A lone cysteine, set in a helix among small and aliphatic side chains, lay at the heart of the binding site. The target was a signal transducing protein from an unclassified Candidatus Frackibacter, or possibly one domain of it, and the binder was a 122-residue nanobody. All structures and changes in binding described here were computed, not measured.

Target sequence: MSNNNKSGGYVPIYFTQDEYDAKIVKSCLEAGGFKARIHLDARVGYGIIIDPLDNIKVLVPVNEAEAAVEFLTESELEVD

Starting nanobody: QVQLVESGGGSVQPGGSLRLSCVVSGYRGGIKFMGWFRQVPGKGLEWVSGIISATGSAYYADSVKGRFTISQDNAKNTVYLQMNSLKPEDTAMYYCAALLVDRETLEIYVYWGKGTQVTVSS

Backbone model:
């Protein structure tokens, strides 16, 4: 379950521990015409650790999410 | 193992040109997206250009539009960055990155090259 209680109309579709990986995924989504945001979870003041898999997220609007995931997972070149 | 190998970096004077290449090996699927990023020591990584492999649609950061051209040779799993009208501020380590999709799990994998240095100075 993703932690998106503060995202307001955006949902995560890609998770990483590497901010640079997130940047290339965001670039790919924007090239496909999707709005994309990167969210880096801030360290909380209590030392509470958010799920490590939620460290860095690439988010899209909820109404674009299904199409965005479909776009990202179309992996083949046209000829094959 | 998937590898990305950049080449074509070097030193040129302002106004000069260089052509970078990035070859992806060790992977026999389709590449979804390839991009170029650059980094000046002590600064964050800056996106430069990217291309959607299936359509050939190319994208550029505002700072390089009109000067840089990305292109691909899908038969060789190679992407090129033609850099014209180079300026001292283009000096950086240039990295290519590839976004691949696992056909079975539909998971996205990102691979990075080791970088190639571009230096623009008098």
């Amino acid at each position: 379950m993703s932690n998106n209680n503060k995202s307001g109309g955006y949902v995560p579709i890609y998770f990483t521990q590497d901010e640079y990986d997130a940047k290339i995924v965001k670039s790919c989504l924007e090239a496909g015409g999707f709005k994309a945001r990167i969210h880096l979870d801030a360290r909380v003041g209590y030392g509470i650790i958010i799920d490590p898999l939620d460290n860095i997220k690439v988010l899209v609007p909820v109404n674009e999410a299904e199409a965005a995931v479909e776009f990202l997972t179309e992996s083949e070149l046209e000829v094959d | 193992q998937v590898q990305l190998v950049e080449s074509g970096g070097g030193s040129v004077q302002p106004g000069g040109s260089l052509r970078l290449s990035c070859v992806v090996s060790g992977y026999r699927g389709g590449i979804k997206f390839m991009g170029w990023f650059r980094q000046v020591p002590g600064k964050g990584l800056e996106w430069v250009s990217g291309i959607i492999s299936a359509t050939g649609s190319a994208y550029y950061a505002d700072s390089v539009k009109g000067r840089f051209t990305i292109s691909q040779d899908n038969a060789k799993n190679t992407v090129y960055l033609q850099m014209n009208s180079l300026k001292p501020e283009d000096t950086a380590m240039y990295y290519c990155a590839a976004l691949l999709v696992d056909r079975e799990t539909l998971e996205i994998y990102v691979y990075w090259g080791k970088g190639t240095q571009v230096t623009v100075s008098s």

Residues were numbered sequentially along each chain, not by an antibody scheme. In the starting model, the target helix bearing Y20, I24, C28 and A31 was covered by the nanobody's three CDR loops and by framework residues including F37 and W112. CDR1 and CDR3 also reached a second target helix at F71, L72 and T73, just ahead of an acidic loop. Each round applied one or more swaps to the current lead, initially the starting design, and only improvements were carried forward.

The first round made the swaps F33->M/S53->M/V101->D, and predicted binding suffered. In the lead, F33 of CDR1 lay against target I24, S27 and C28, S53 of CDR2 grazed target L77, and V101 of CDR3 rested on target T73. The variant could not be placed reliably, and no single swap could be blamed.

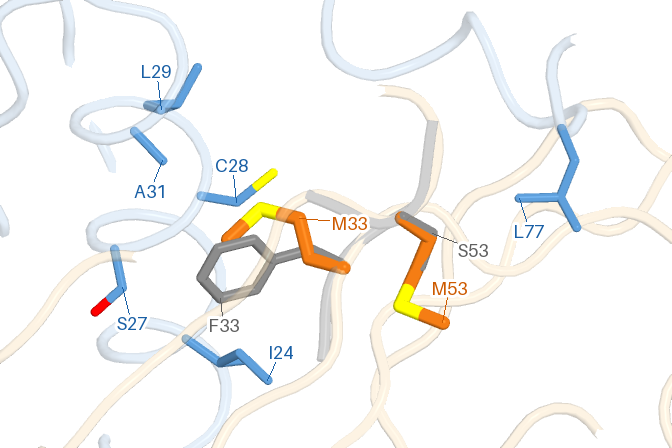
F33->M/S53->M laid onto the earlier pose, with old side chains in gray, new ones in orange, and target residues including I24, S27, C28 and L77 in blue. Each close-up shows one of several predicted models, with close polar atoms joined by dashes; the text goes by what most predictions agree on, which may be fewer bonds.

In the V101->K variant, the modelled association was weaker than in the current lead. The compact valine against target T73 became a long, charged side chain, and no dependable binding geometry emerged. Simply adding positive charge near the acidic loop was apparently not enough.

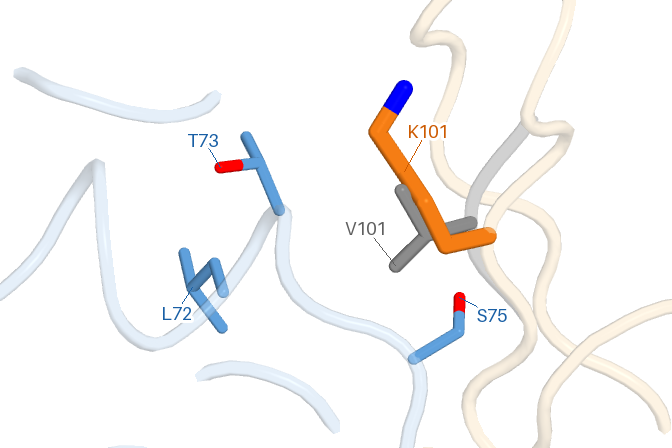
V101->K beside target L72, T73 and S75.

Checked in silico, K32->L looked like a downgrade. This CDR1 lysine had lain along target C28, F71 and L72 and hydrogen-bonded to the F71 backbone. The variant's position was uncertain, but leucine offers hydrocarbon without an amino group, which suggested that the lysine's polar tip mattered.

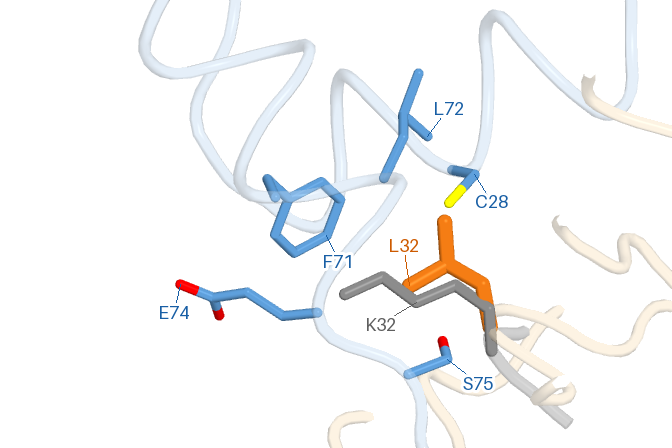
K32->L with target C28, F71, L72 and E74.

With G30->F/L99->F, predicted binding declined. The binder's G30, in CDR1, had only brushed target S75 and L77, whereas its L99, in CDR3, sat against target V25 and C28. Either new ring might have crowded the interface, but there was no trustworthy model of the complex to show it.

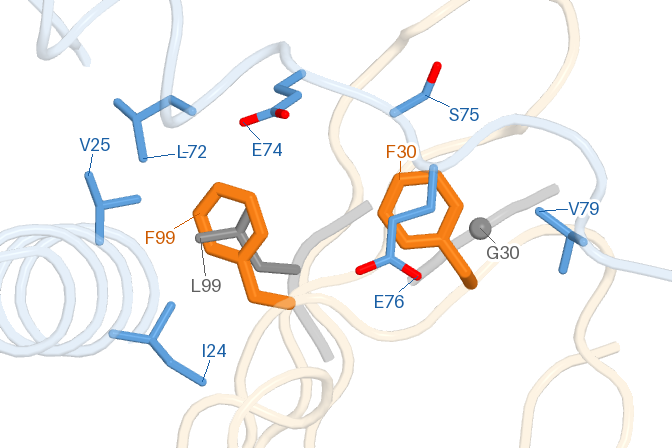
G30->F/L99->F among target I24, V25, L72, S75 and E76.

The L106->R variant was predicted to hold the target more strongly, and became the current lead. The CDR3 leucine had merely leaned on target T73. Arginine kept that contact, hydrogen-bonded to the same threonine and formed a salt bridge with target E70, while binder I108 also reached T73. A long aliphatic stem with a cationic tip seemed well matched to this polar, acidic edge.

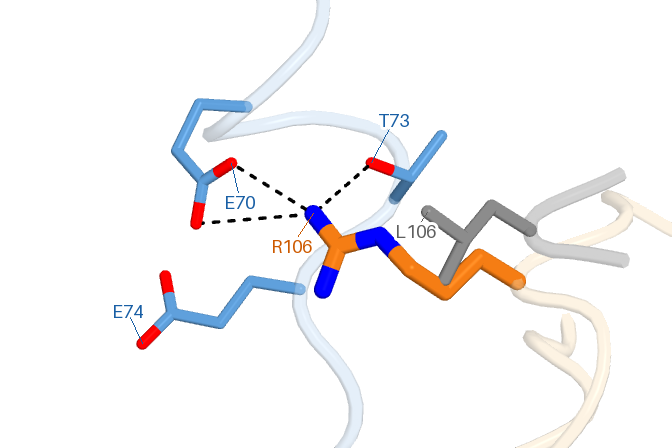
L106->R beside target E70, T73 and E74.

On computational assessment, R106->G was a step backward. Glycine lost the salt bridge to target E70 and the hydrogen bond to T73, which it scarcely reached. New contacts elsewhere, from binder K32, N77 and R103 to target E74, V79 and E78 respectively, did not compensate.

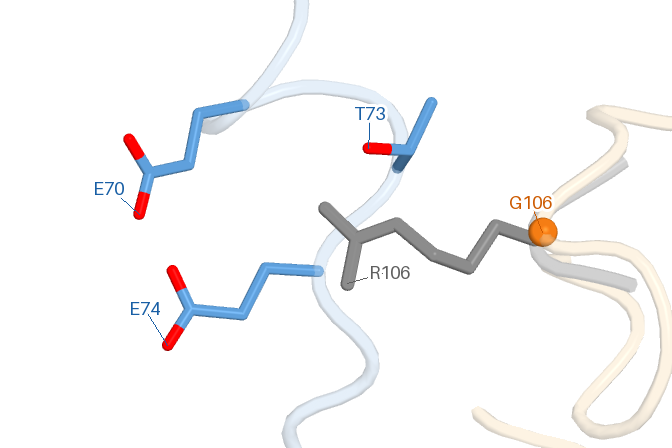
R106->G beside target E70, T73 and E74.

For G35->Q/R106->T, predicted binding fell sharply, and the variant had no reliable placement. Threonine was probably too short to reproduce the arginine's bridge to target E70, while glutamine added bulk where G35 of CDR1 had just skimmed target I24. The two effects could not be separated.

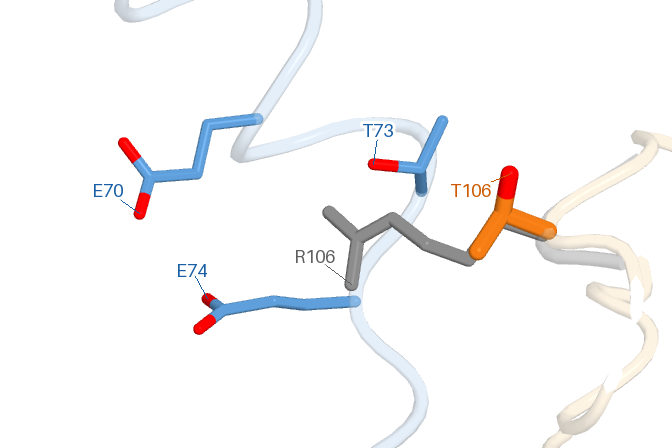
R106->T beside target E70, T73 and E74.

In the K32->D variant, the computed interaction was far weaker than in the current lead, where the lysine contacted target F71 and bonded to its backbone. No credible complex was obtained. Like leucine, aspartate cannot donate that hydrogen bond, and its negative charge may also have been repelled by the target's nearby glutamates.

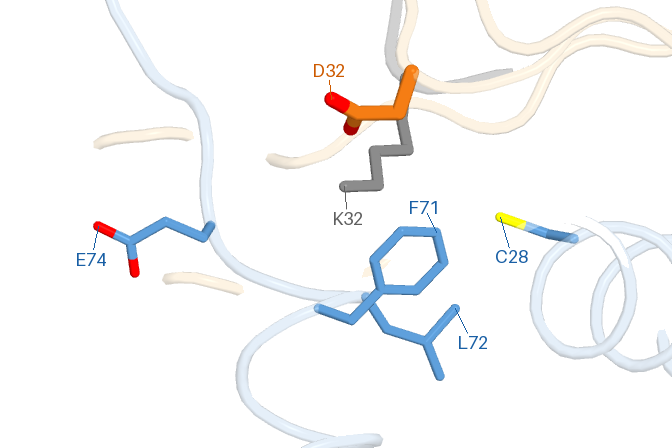
K32->D with target C28, F71, L72 and E74.

Modelling marked S53->D/V101->T as a downgrade. Binder S53 had marginally touched target E76, and aspartate made no lasting contact. Threonine at 101 stayed on target T73 and gained a hydrogen bond to the E74 backbone, but lost the valine's contact with S75. That loss, or an acid placed near an acidic loop, may have outweighed the new bond.

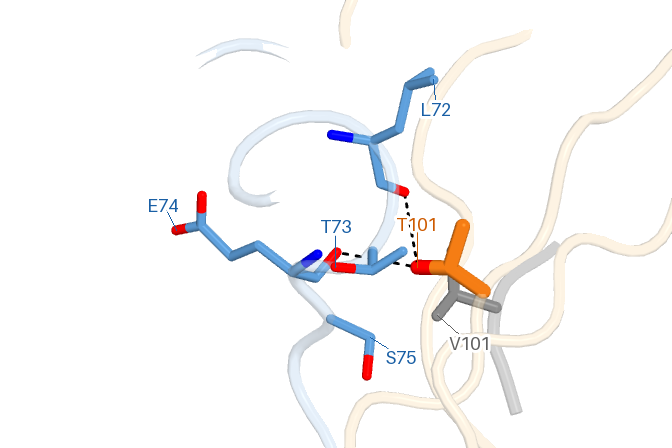
V101->T with target L72, T73, E74 and S75.

In the case of F33->L/Y59->K, predicted binding suffered. The phenylalanine had spanned target I24, S27, C28 and A31, of which leucine reached only C28. In CDR2, lysine still touched target A31 but lacked the tyrosine's hydrogen bond to its backbone. Both swaps thus thinned the contact with this helix, although binder L99 picked up target I24.

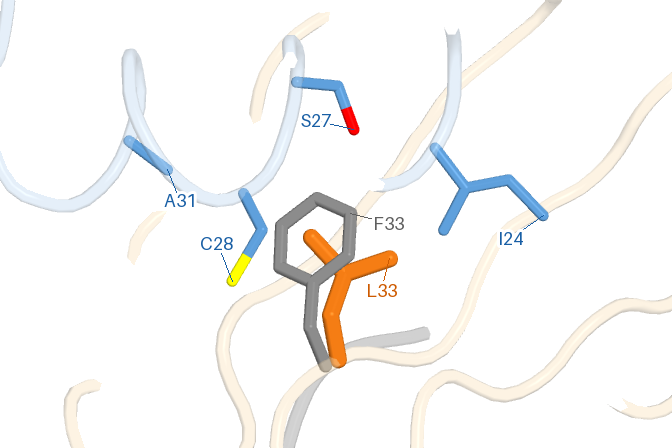
F33->L facing target I24, S27, C28 and A31.

The R106->I variant was expected to bind more weakly than the current lead. Isoleucine still rested on target T73 but made neither polar interaction, and binder V101 lost contact with target S75. Together with the leucine and glycine results, this implied that arginine's advantage lay in its charged head.

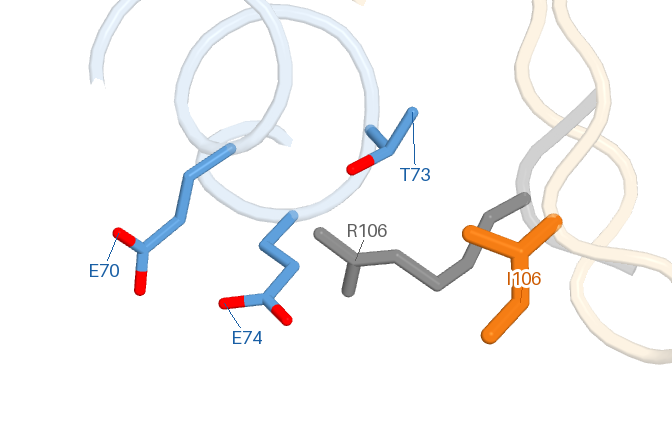
R106->I beside target E70, T73 and E74.

Evaluated in silico, F33->Y looked like an upgrade and was carried forward. Tyrosine preserved the ring's contacts with target I24, S27, C28 and A31 and added a hydrogen bond to S27. The hydroxyl appeared to exploit a polar residue on a largely nonpolar helix face, enough to offset binder I52 parting from target F71.

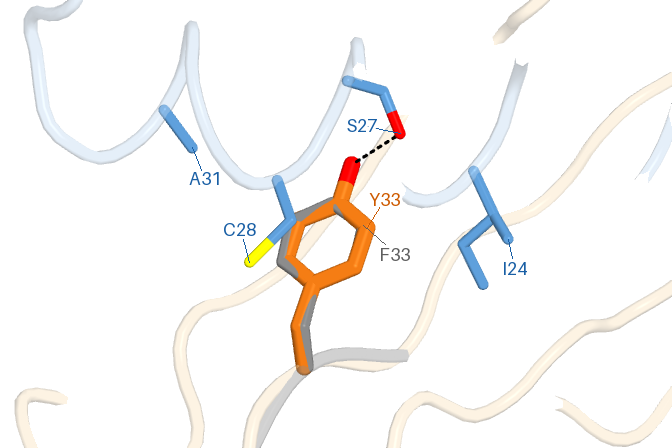
F33->Y facing target I24, S27, C28 and A31.

With Y33->S/A97->S, predicted binding deteriorated greatly. Serine at 33 retained only a faint touch on target C28, and serine at 97, at the base of CDR3, largely lost the alanine's contact with target I24. Both swaps withdrew nonpolar surface from the same helix, a plausible reason for the size of the loss.

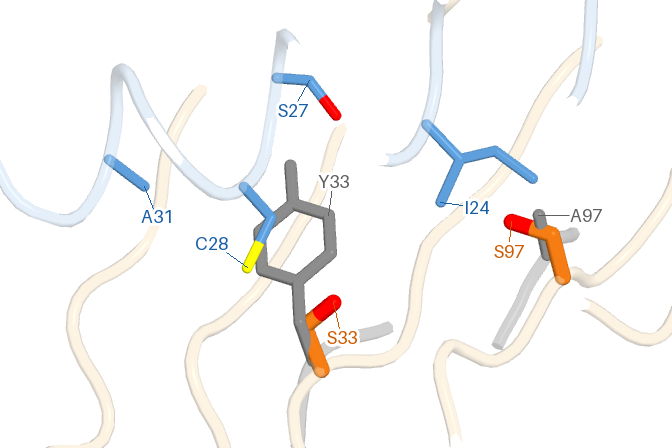
Y33->S/A97->S facing target I24, S27, C28 and A31.

In the A54->P/R103->D variant, modelled binding was weaker than in the current lead. Proline in CDR2, like alanine, hardly met target E76. In CDR3, however, R103 had stretched along target S75, L77 and E78 and bonded to the E76 backbone, whereas aspartate only grazed S75. The shorter, oppositely charged side chain was the likelier cause, though it was not tested alone.

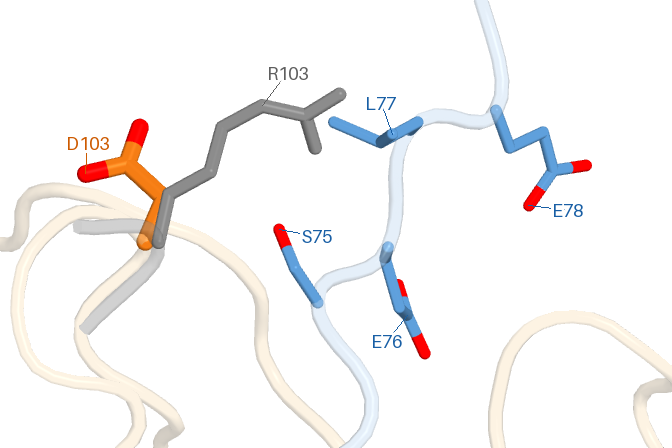
R103->D along target S75, E76, L77 and E78.

The computed check of G56->S/V110->L indicated an upgrade, and both swaps entered the lead. Position 56 in CDR2 made no persistent contact before or after. Leucine at 110, in CDR3, kept target D21 and I24 and extended to V25. Meanwhile binder K32 gained contact with target L72 and a bond to the E74 backbone, and binder L99 reached target I24. Fuller hydrophobic packing by leucine was a reasonable explanation, but a contribution from serine could not be excluded.

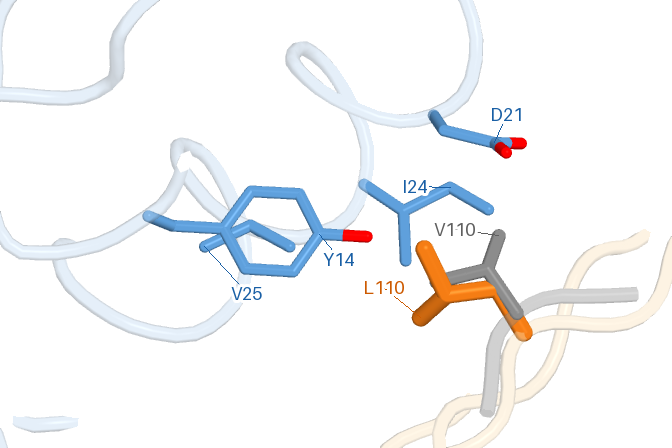
V110->L with target Y14, D21, I24 and V25.

For L99->R, predicted binding suffered severely. Leucine had nestled among target I24, V25 and C28, and the arginine variant could not be positioned with confidence. Burying a charge in this nonpolar patch was presumably costly, unlike the same swap at binder position 106, where a glutamate partner was available.

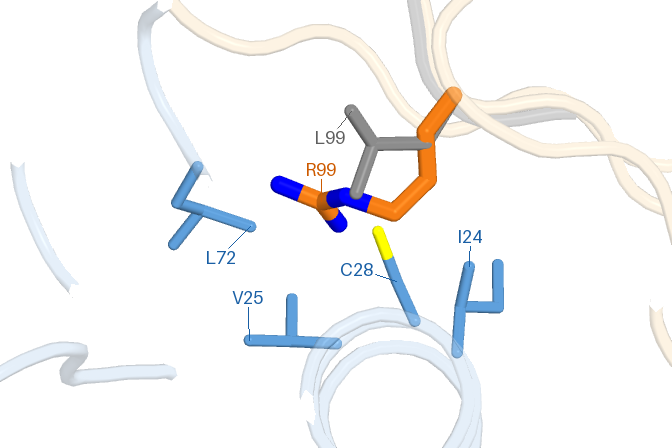
L99->R laid onto the earlier pose, with target I24, V25, C28 and L72.

In the G29->F/I52->L/T55->S variant, predicted binding was stronger than in the current lead, and all three swaps were kept. Leucine in CDR2 met target A31 and F71 just as isoleucine had. Phenylalanine in CDR1 lost the glycine's slight touch on target L77, and binder position 55 remained without a stable contact. The contacts did not explain the gain.

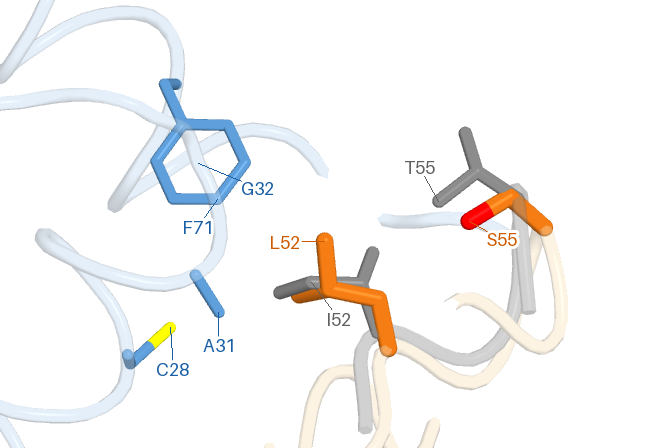
I52->L/T55->S with target C28, A31, G32 and F71.

Examined in silico, Y33->G looked like a major downgrade. Glycine gave up all of the tyrosine's contacts with target I24, S27, C28 and A31, and binder K32 slipped away from target L72. As a single swap, it supported what the combined swaps had suggested: this position depended on a broad aromatic side chain.

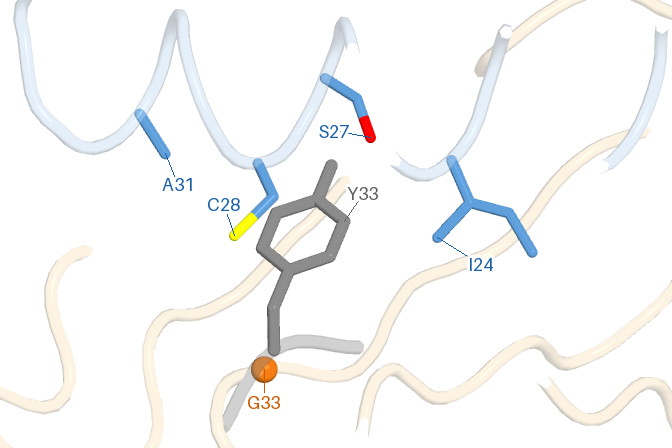
Y33->G facing target I24, S27, C28 and A31.

The best design overall was the lead from the seventeenth round, which carried G29->F/F33->Y/I52->L/T55->S/G56->S/L106->R/V110->L. It was predicted to bind far better than the starting nanobody, and its interface was modelled with confidence.

Final nanobody: QVQLVESGGGSVQPGGSLRLSCVVSGYRFGIKYMGWFRQVPGKGLEWVSGILSASSSAYYADSVKGRFTISQDNAKNTVYLQMNSLKPEDTAMYYCAALLVDRETREIYLYWGKGTQVTVSS

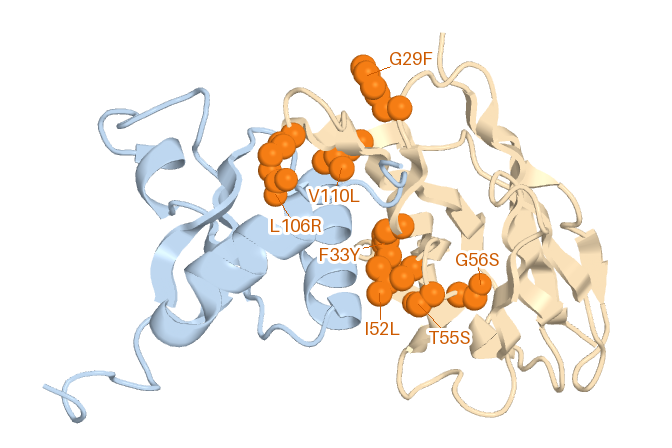
The final complex, with the target in pale blue, the binder in pale orange and side chains that differ from the start as orange spheres.

Taken together, the predictions favored a binder that covered target I24, V25 and C28 with nonpolar side chains and placed hydrogen-bond donors around that patch. At the center, this meant tyrosine at binder position 33, with its hydroxyl on target S27, and leucine at 99. Leucine at 110 also fitted, although it arrived with another swap. Framework residues F37, L45, W47 and W112 extended the binder's hold on this helix but were never varied. Toward the acidic edge, the predictions favored long cationic side chains with specific partners: binder K32 for the backbone of target F71 and E74, binder R106 for target E70 and T73, and, less certainly, binder R103 for the adjoining loop. They argued against shrinking binder residue 33, removing the charged tips at 32 or 106, placing charge at 99 or 101, and bringing aspartate toward the target's glutamate-rich edge.